# Shaping a minibinder against a Hyphomicrobiales toxin

The target is a toxin from the bacterial order Hyphomicrobiales, or possibly one domain of it.

Target sequence: MSFRLTPAADDDVLAIYAHSKSTFGVRQAERYYQELVACFSVLADQPRMARQRLEFDPPFRAHFHASHVIAYIEAGQDILILRVFHAHQDWPNLM

Starting binder, a helical miniprotein of 91 residues: SRRNRERARELLEEFEELVEEEGLSERLRNALRKAIEVLRRALRGEMTKEELIAAVDELMEEFQRAAEREGSQVANNAGIDLQYAAYKYFQ

The two are predicted to dock like this:
Amino acid sequence: MSFRLTPAADDDVLAIYAHSKSTFGVRQAERYYQELVACFSVLADQPRMARQRLEFDPPFRAHFHASHVIAYIEAGQDILILRVFHAHQDWPNLM
Amino acid sequence: SRRNRERARELLEEFEELVEEEGLSERLRNALRKAIEVLRRALRGEMTKEELIAAVDELMEEFQRAAEREGSQVANNAGIDLQYAAYKYFQ
């Protein structure tokens, strides 16, 4: 019922925050960060809501939130957030 | 590649079945109709890589809106499926 982020996912979230702050200001960046973290909690509570992407080895799950694609796996009783891509990134070829 | 074209053809068939299902919102149904046409054009050889990516990126906003506004996991999964197929198509 919890989530953890890989180092790469931590870097992705930091980059998202930095971009949002630069573009829209600190208040919007903080709001979006809180929304993103809440989304991770929702995914942790219902880890199978996103379809498993069997095209990859190992498979992972992908979920849209706003302008981002969250890639994650089930890891024991938790989920592990692998990456957080911008929706227009070439994430299918980055994984 | 031939494998990625086959994957896109399979997705087209899935979307053609999905678009006919009862209970879909018109927002999701319209997004699926557009995705079907984009996939058909790509499979007919009528799109460059840049055209396909641009069309799909635009459609992704429609799928995202359907997923968020309606709480639709079907829309969320379909949008990701389309994006995967499009971004892999010319690989």

The site on the target combines strand residues A62 to H65 and V69, a loop region from M49 to F56 that includes the positively charged R51 and R53, and a stretch from A87 to N93 that includes W91. The binder meets it mainly with helices 3 and 4. Every structure and outcome here is a computed prediction, and none has been tested in the lab.

Each variant is built on the best design so far, the incumbent. Changed residues always belong to the binder, and the partners they touch belong to the target.

1. Q83→F. In helix 4, Q83 hydrogen-bonds to the target's A87 backbone and to W91, and also rests against W91. With the incumbent as the baseline, the change lowers predicted affinity. The variant has no reliable bound pose, so its contacts are unknown. Phenylalanine cannot make either hydrogen bond, which may be the cost.

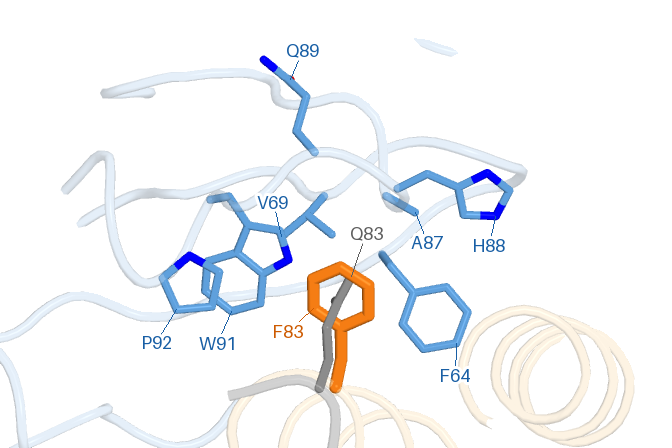
Binder change Q83→F near target A87, H88 and W91, with the old side chain gray, the new one orange and target residues blue. In every panel, a dashed line is a polar contact in that particular model; some don't hold up in repeat predictions, and the text doesn't count them.

2. N76→W + D81→K + K88→Y. Along helix 4, N76 lies against target H63 and F64 and hydrogen-bonds to the F64 backbone. D81 forms salt bridges with R51 and R53, while K88 touches and hydrogen-bonds to P92 and N93. Introduced into this binder, the trio is a large setback for predicted binding, and placement becomes uncertain. A lysine facing arginines is a natural suspect, but the blame cannot be divided.

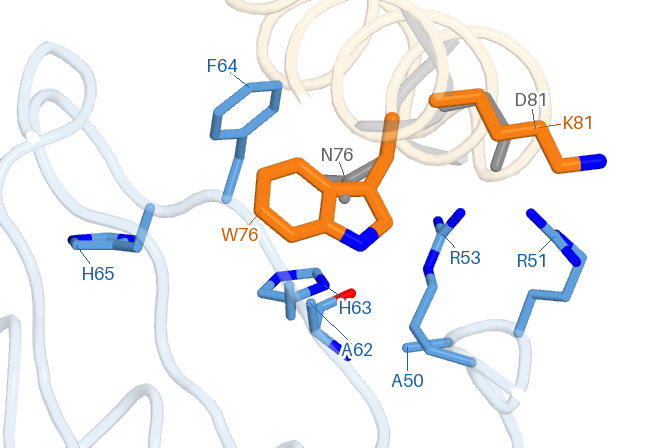
N76→W + D81→K, overlaid on the earlier pose, near target R51, R53, H63 and F64.

3. Y87→W. Late in helix 4, Y87 lies on target D90 and P92 and hydrogen-bonds to the H88 backbone, while its own backbone bonds to N93. Relative to the incumbent, the change weakens the modelled association. No dependable pose emerges. Tryptophan is broader and lacks the hydroxyl, so it may fit this spot less well.

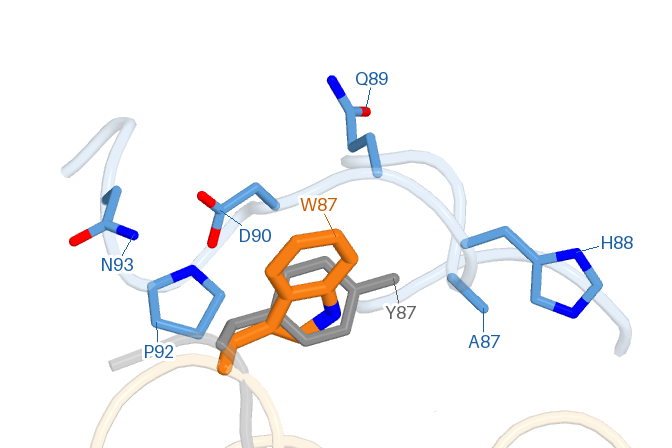
Y87→W beside target H88, D90, P92 and N93.

4. N76→D. The original amide sits at the target strand, bonded to the F64 backbone. With this change included, the binder is expected to underperform the incumbent, and its docking is unresolved. Aspartate keeps the shape but adds a charge and cannot donate a hydrogen bond, which suggests that shape alone is not enough.

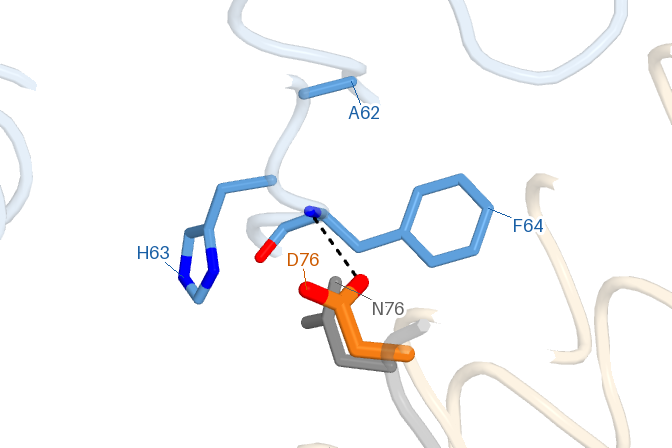
N76→D beside target A62, H63 and F64.

5. E68→L + Y84→H + Q91→N. E68 in helix 3 hydrogen-bonds to the target's A66 backbone, Y84 in helix 4 covers E55, F56 and P92, and the terminal Q91 touches N93. Under these changes, the predicted interface becomes weaker, with no trustworthy pose. Leucine gives up hydrogen bonding and histidine offers less nonpolar surface, but neither effect is isolated.

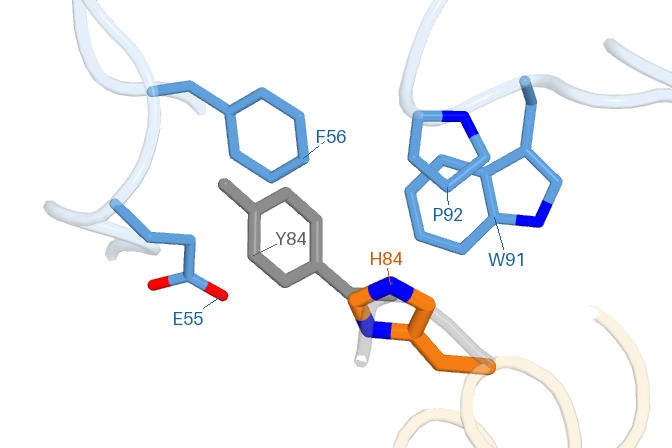
Y84→H among target E55, F56, W91 and P92.

6. N76→L. Here again the starting residue both touches target H63 and F64 and bonds to the strand's backbone. Against the incumbent baseline, leucine sharply lowers predicted affinity and leaves the pose in doubt. Its size is similar but it has no polar group. Taken with the aspartate and tryptophan variants, this points to a need for a compact, neutral amide.

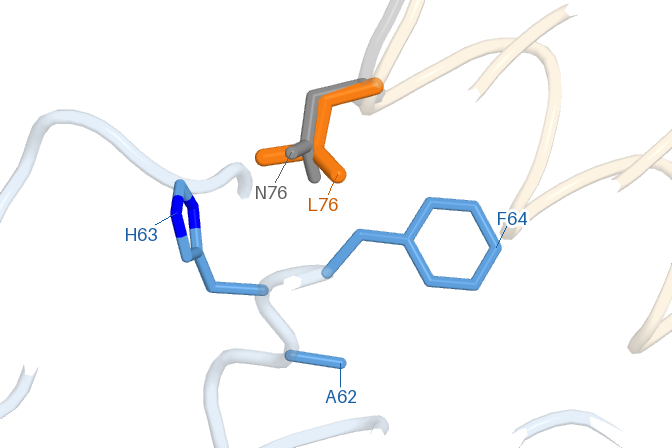
N76→L, overlaid on the earlier pose, near target A62, H63 and F64.

7. I80→W. I80 sits mid-helix 4 at the heart of the interface, surrounded by target R53, A62, F64, V69 and W91. In this binder, tryptophan is a major setback for computed binding. The complex cannot be modelled with confidence. Most likely the large ring does not fit a hollow that isoleucine already fills.

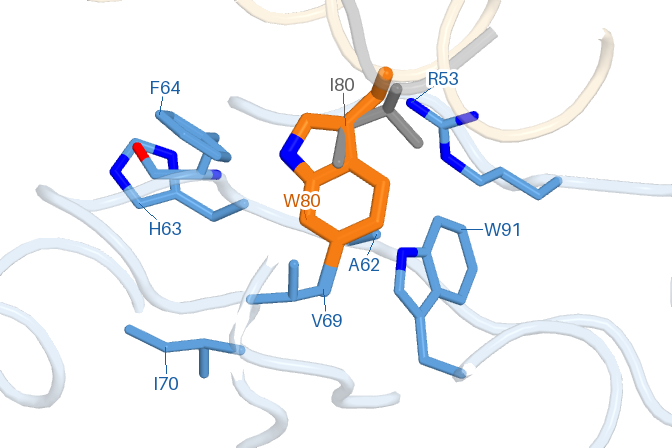
I80→W amid target R53, A62, F64, V69 and W91.

8. E68→A + I80→P + D81→S. The original residues supply the hydrogen bond to the target's A66 backbone, the central nonpolar packing, and the salt bridges to R51 and R53. Relative to the incumbent, the combination greatly weakens the predicted association, and no clear pose remains. Proline could distort helix 4, while alanine and serine remove polar anchors. Any of these might contribute.

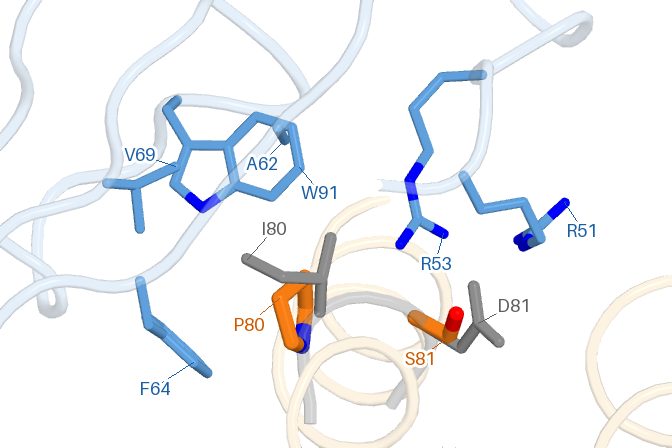
I80→P + D81→S, overlaid on the earlier pose, near target R51, R53, F64 and W91.

9. G79→D. This helix 4 glycine only grazes target F64. As long as it carries the aspartate, the binder is expected to fall far behind the incumbent. Its position on the target is uncertain. The glycine may matter for the room it leaves, since aspartate would push both bulk and charge toward an aromatic ring.

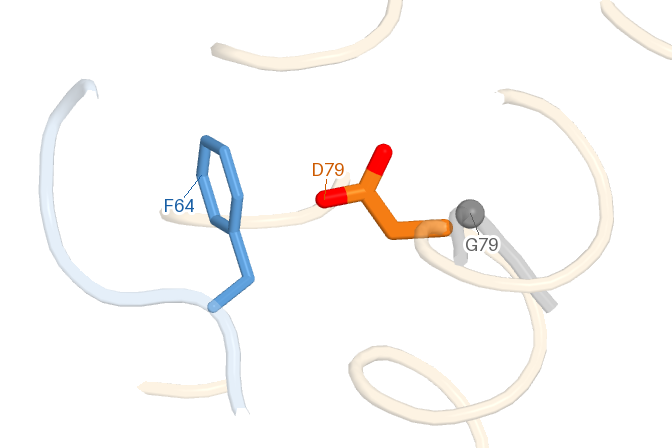
G79→D next to target F64.

10. D81→Y. The carboxylate of D81 pairs with target R51 and R53. Under this change, the modelled interface becomes much weaker, without a credible pose. Lysine, serine and tyrosine have now all appeared here in losing variants. This one isolates the position, and the lost negative charge is the simplest shared explanation.

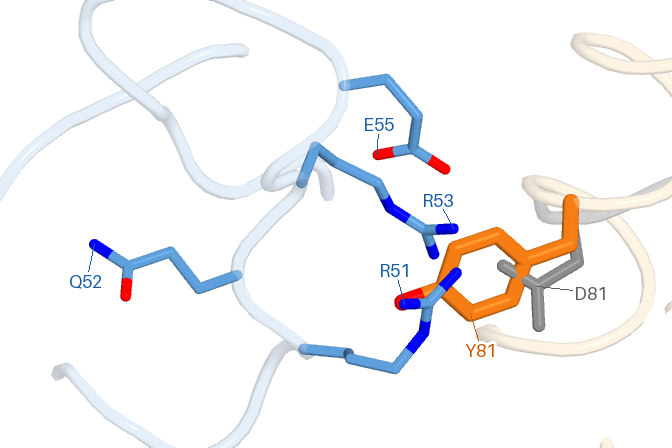
D81→Y, overlaid on the earlier pose, near target R51, R53 and E55.

11. Q73→M + N77→F + Y84→R. Early in helix 4, Q73 touches target M49 and hydrogen-bonds to its backbone. N77 hydrogen-bonds to the R51 backbone and, through its own backbone, to R53. Y84 covers E55, F56 and P92. Taking the incumbent as the baseline, the set steeply lowers predicted affinity, and the binding geometry is unsettled. A bulky ring at 77 or added positive charge near the target's arginines could each be responsible.

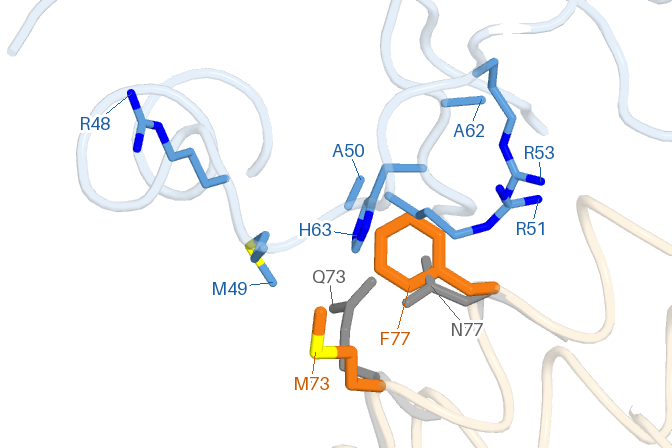
Q73→M + N77→F, overlaid on the earlier pose, near target M49, A50, R51 and R53.

12. Q73→I + I80→Y + K88→Q. Q73 meets target M49, I80 fills the central hollow, and K88 reaches P92 and N93. Introduced together, the changes are a severe setback for predicted binding and yield no reliable pose. Tyrosine may crowd the hollow, as tryptophan seemed to, though this variant alone cannot show that.

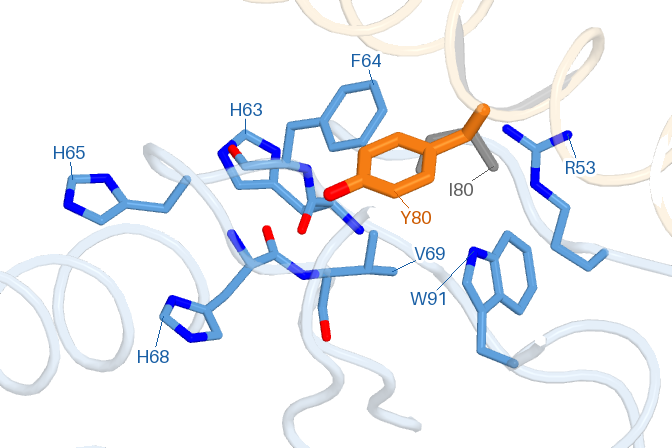
I80→Y, overlaid on the earlier pose, among target R53, F64, V69 and W91.

13. Q73→I. The glutamine both leans on target M49 and bonds to its backbone. Relative to the incumbent, the change strengthens the predicted association, and this variant takes over. I73 still rests on M49, and binder N77 picks up a hydrogen bond to the M49 backbone, while binder Y87 loses its bond to H88. A nonpolar side chain plausibly suits methionine better, especially when a neighbor takes on the polar role. The previous variant's loss therefore probably came from its other changes.

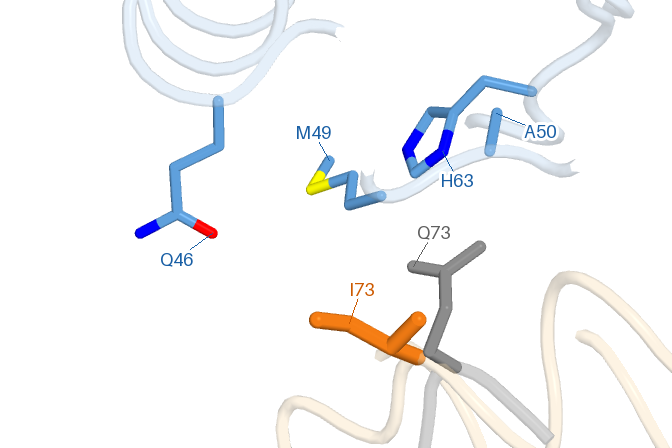
Q73→I beside target M49 and A50.

14. Y84→I. The tyrosine lies across target E55, F56 and P92. With isoleucine in its place, the binder is expected to outbind the incumbent by a wide margin, so the change joins Q73→I. I84 keeps F56 and P92 and trades E55 for R53 and W91. Binder N77 makes a backbone hydrogen bond to R53, and binder K88 loses its bond to N93. A compact, branched hydrocarbon seems to nestle closer to W91 than the long ring does. The more polar histidine and arginine would not offer the same surface.

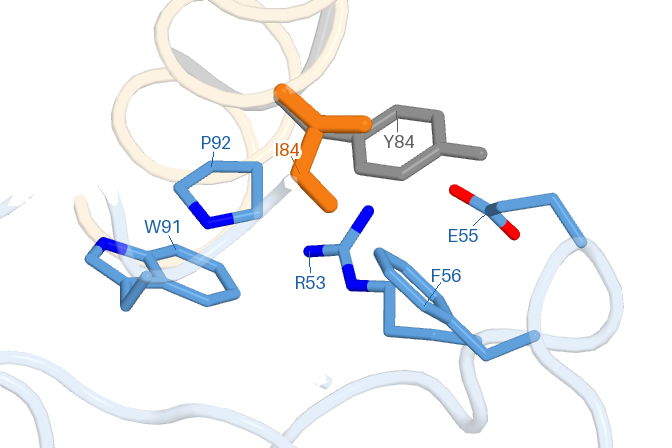
Y84→I among target R53, F56, W91 and P92.

15. M60→I + Q64→I + N77→E. In helix 3, M60 touches target F64, and Q64 touches F64 and A66. N77 hydrogen-bonds to target M49, R51 and R53. Under these changes, the predicted interface becomes stronger, and all three carry forward. The isoleucines keep the same partners. E77 lies against A50 and R51, retains the bond to the R51 backbone, and forms salt bridges with R51 and R53. Elsewhere, binder E61 now touches and hydrogen-bonds to H88, and binder I80 swaps V69 for H63. Better charge pairing and nonpolar cover for F64 are both plausible causes, and their shares are unknown.

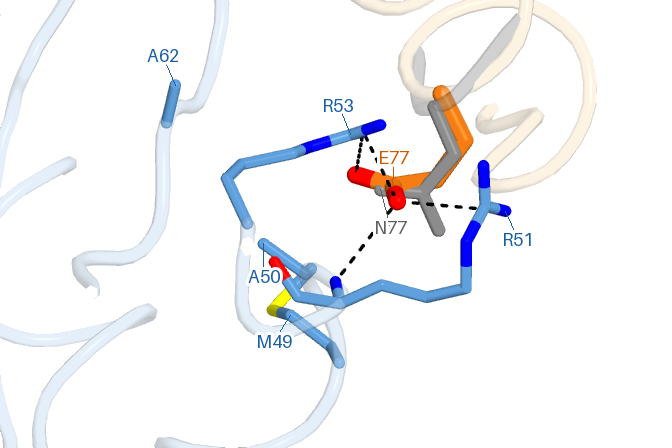
N77→E near target A50, R51 and R53.

16. I64→L. The helix 3 isoleucine rests on target F64 and A66. With the incumbent as the baseline, leucine lowers predicted affinity and is not kept. L64 touches the same residues, but binder E61 no longer packs against H88, and binder I80 moves from H63 back to V69. The different branching may shift the helices slightly, although the local contacts do not explain the loss.

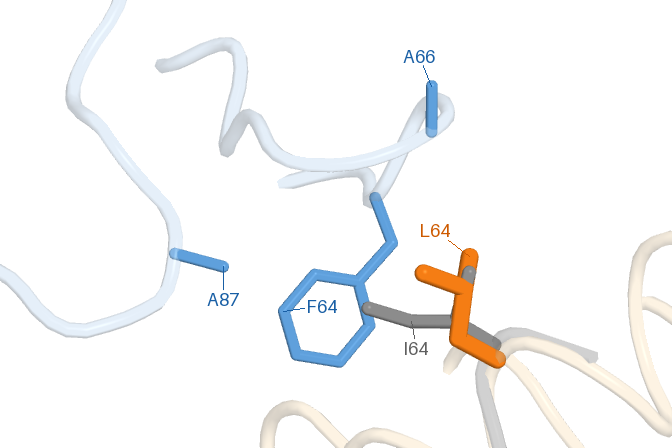
I64→L beside target F64, A66 and A87.

The best design is variant 15, carrying M60→I + Q64→I + Q73→I + N77→E + Y84→I. Its interface is modelled with confidence, and its predicted binding is far better than that of the starting binder.

Final sequence: SRRNRERARELLEEFEELVEEEGLSERLRNALRKAIEVLRRALRGEMTKEELIAAVDELIEEFIRAAEREGSIVANEAGIDLQIAAYKYFQ

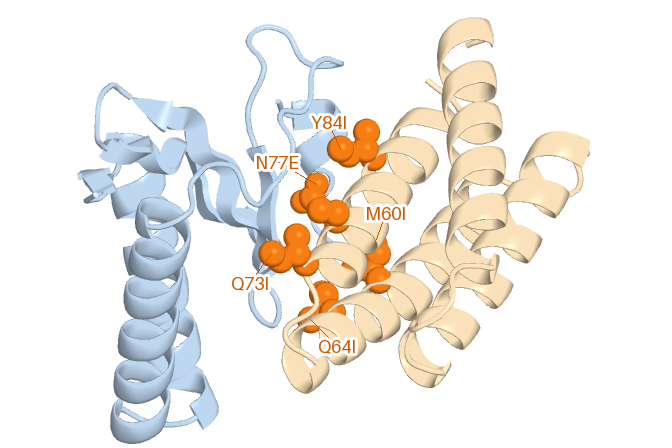
The final complex, with the target pale blue, the binder pale orange and side chains that differ from the start shown as orange spheres.

So what does this target want? The predictions favor compact, branched nonpolar side chains along binder helix 4: I73 on target M49, I80 in the hollow between F64 and W91, and I84 against F56 and W91. In helix 3, binder I60 and I64 cover target F64, with isoleucine preferred over leucine at 64.

They also favor negative charge facing target R51 and R53, supplied by binder D81 and E77, although E77 was only tried alongside other changes. Binder N76 and Q83 are best kept as amides that hydrogen-bond to the target's backbone, and Y87 as tyrosine against D90 and P92.

On the binder, the predictions argue against large rings at 80, phenylalanine at 83, tryptophan at 87, aspartate at the close-set G79, and giving up either the amide at 76 or the charge at 81.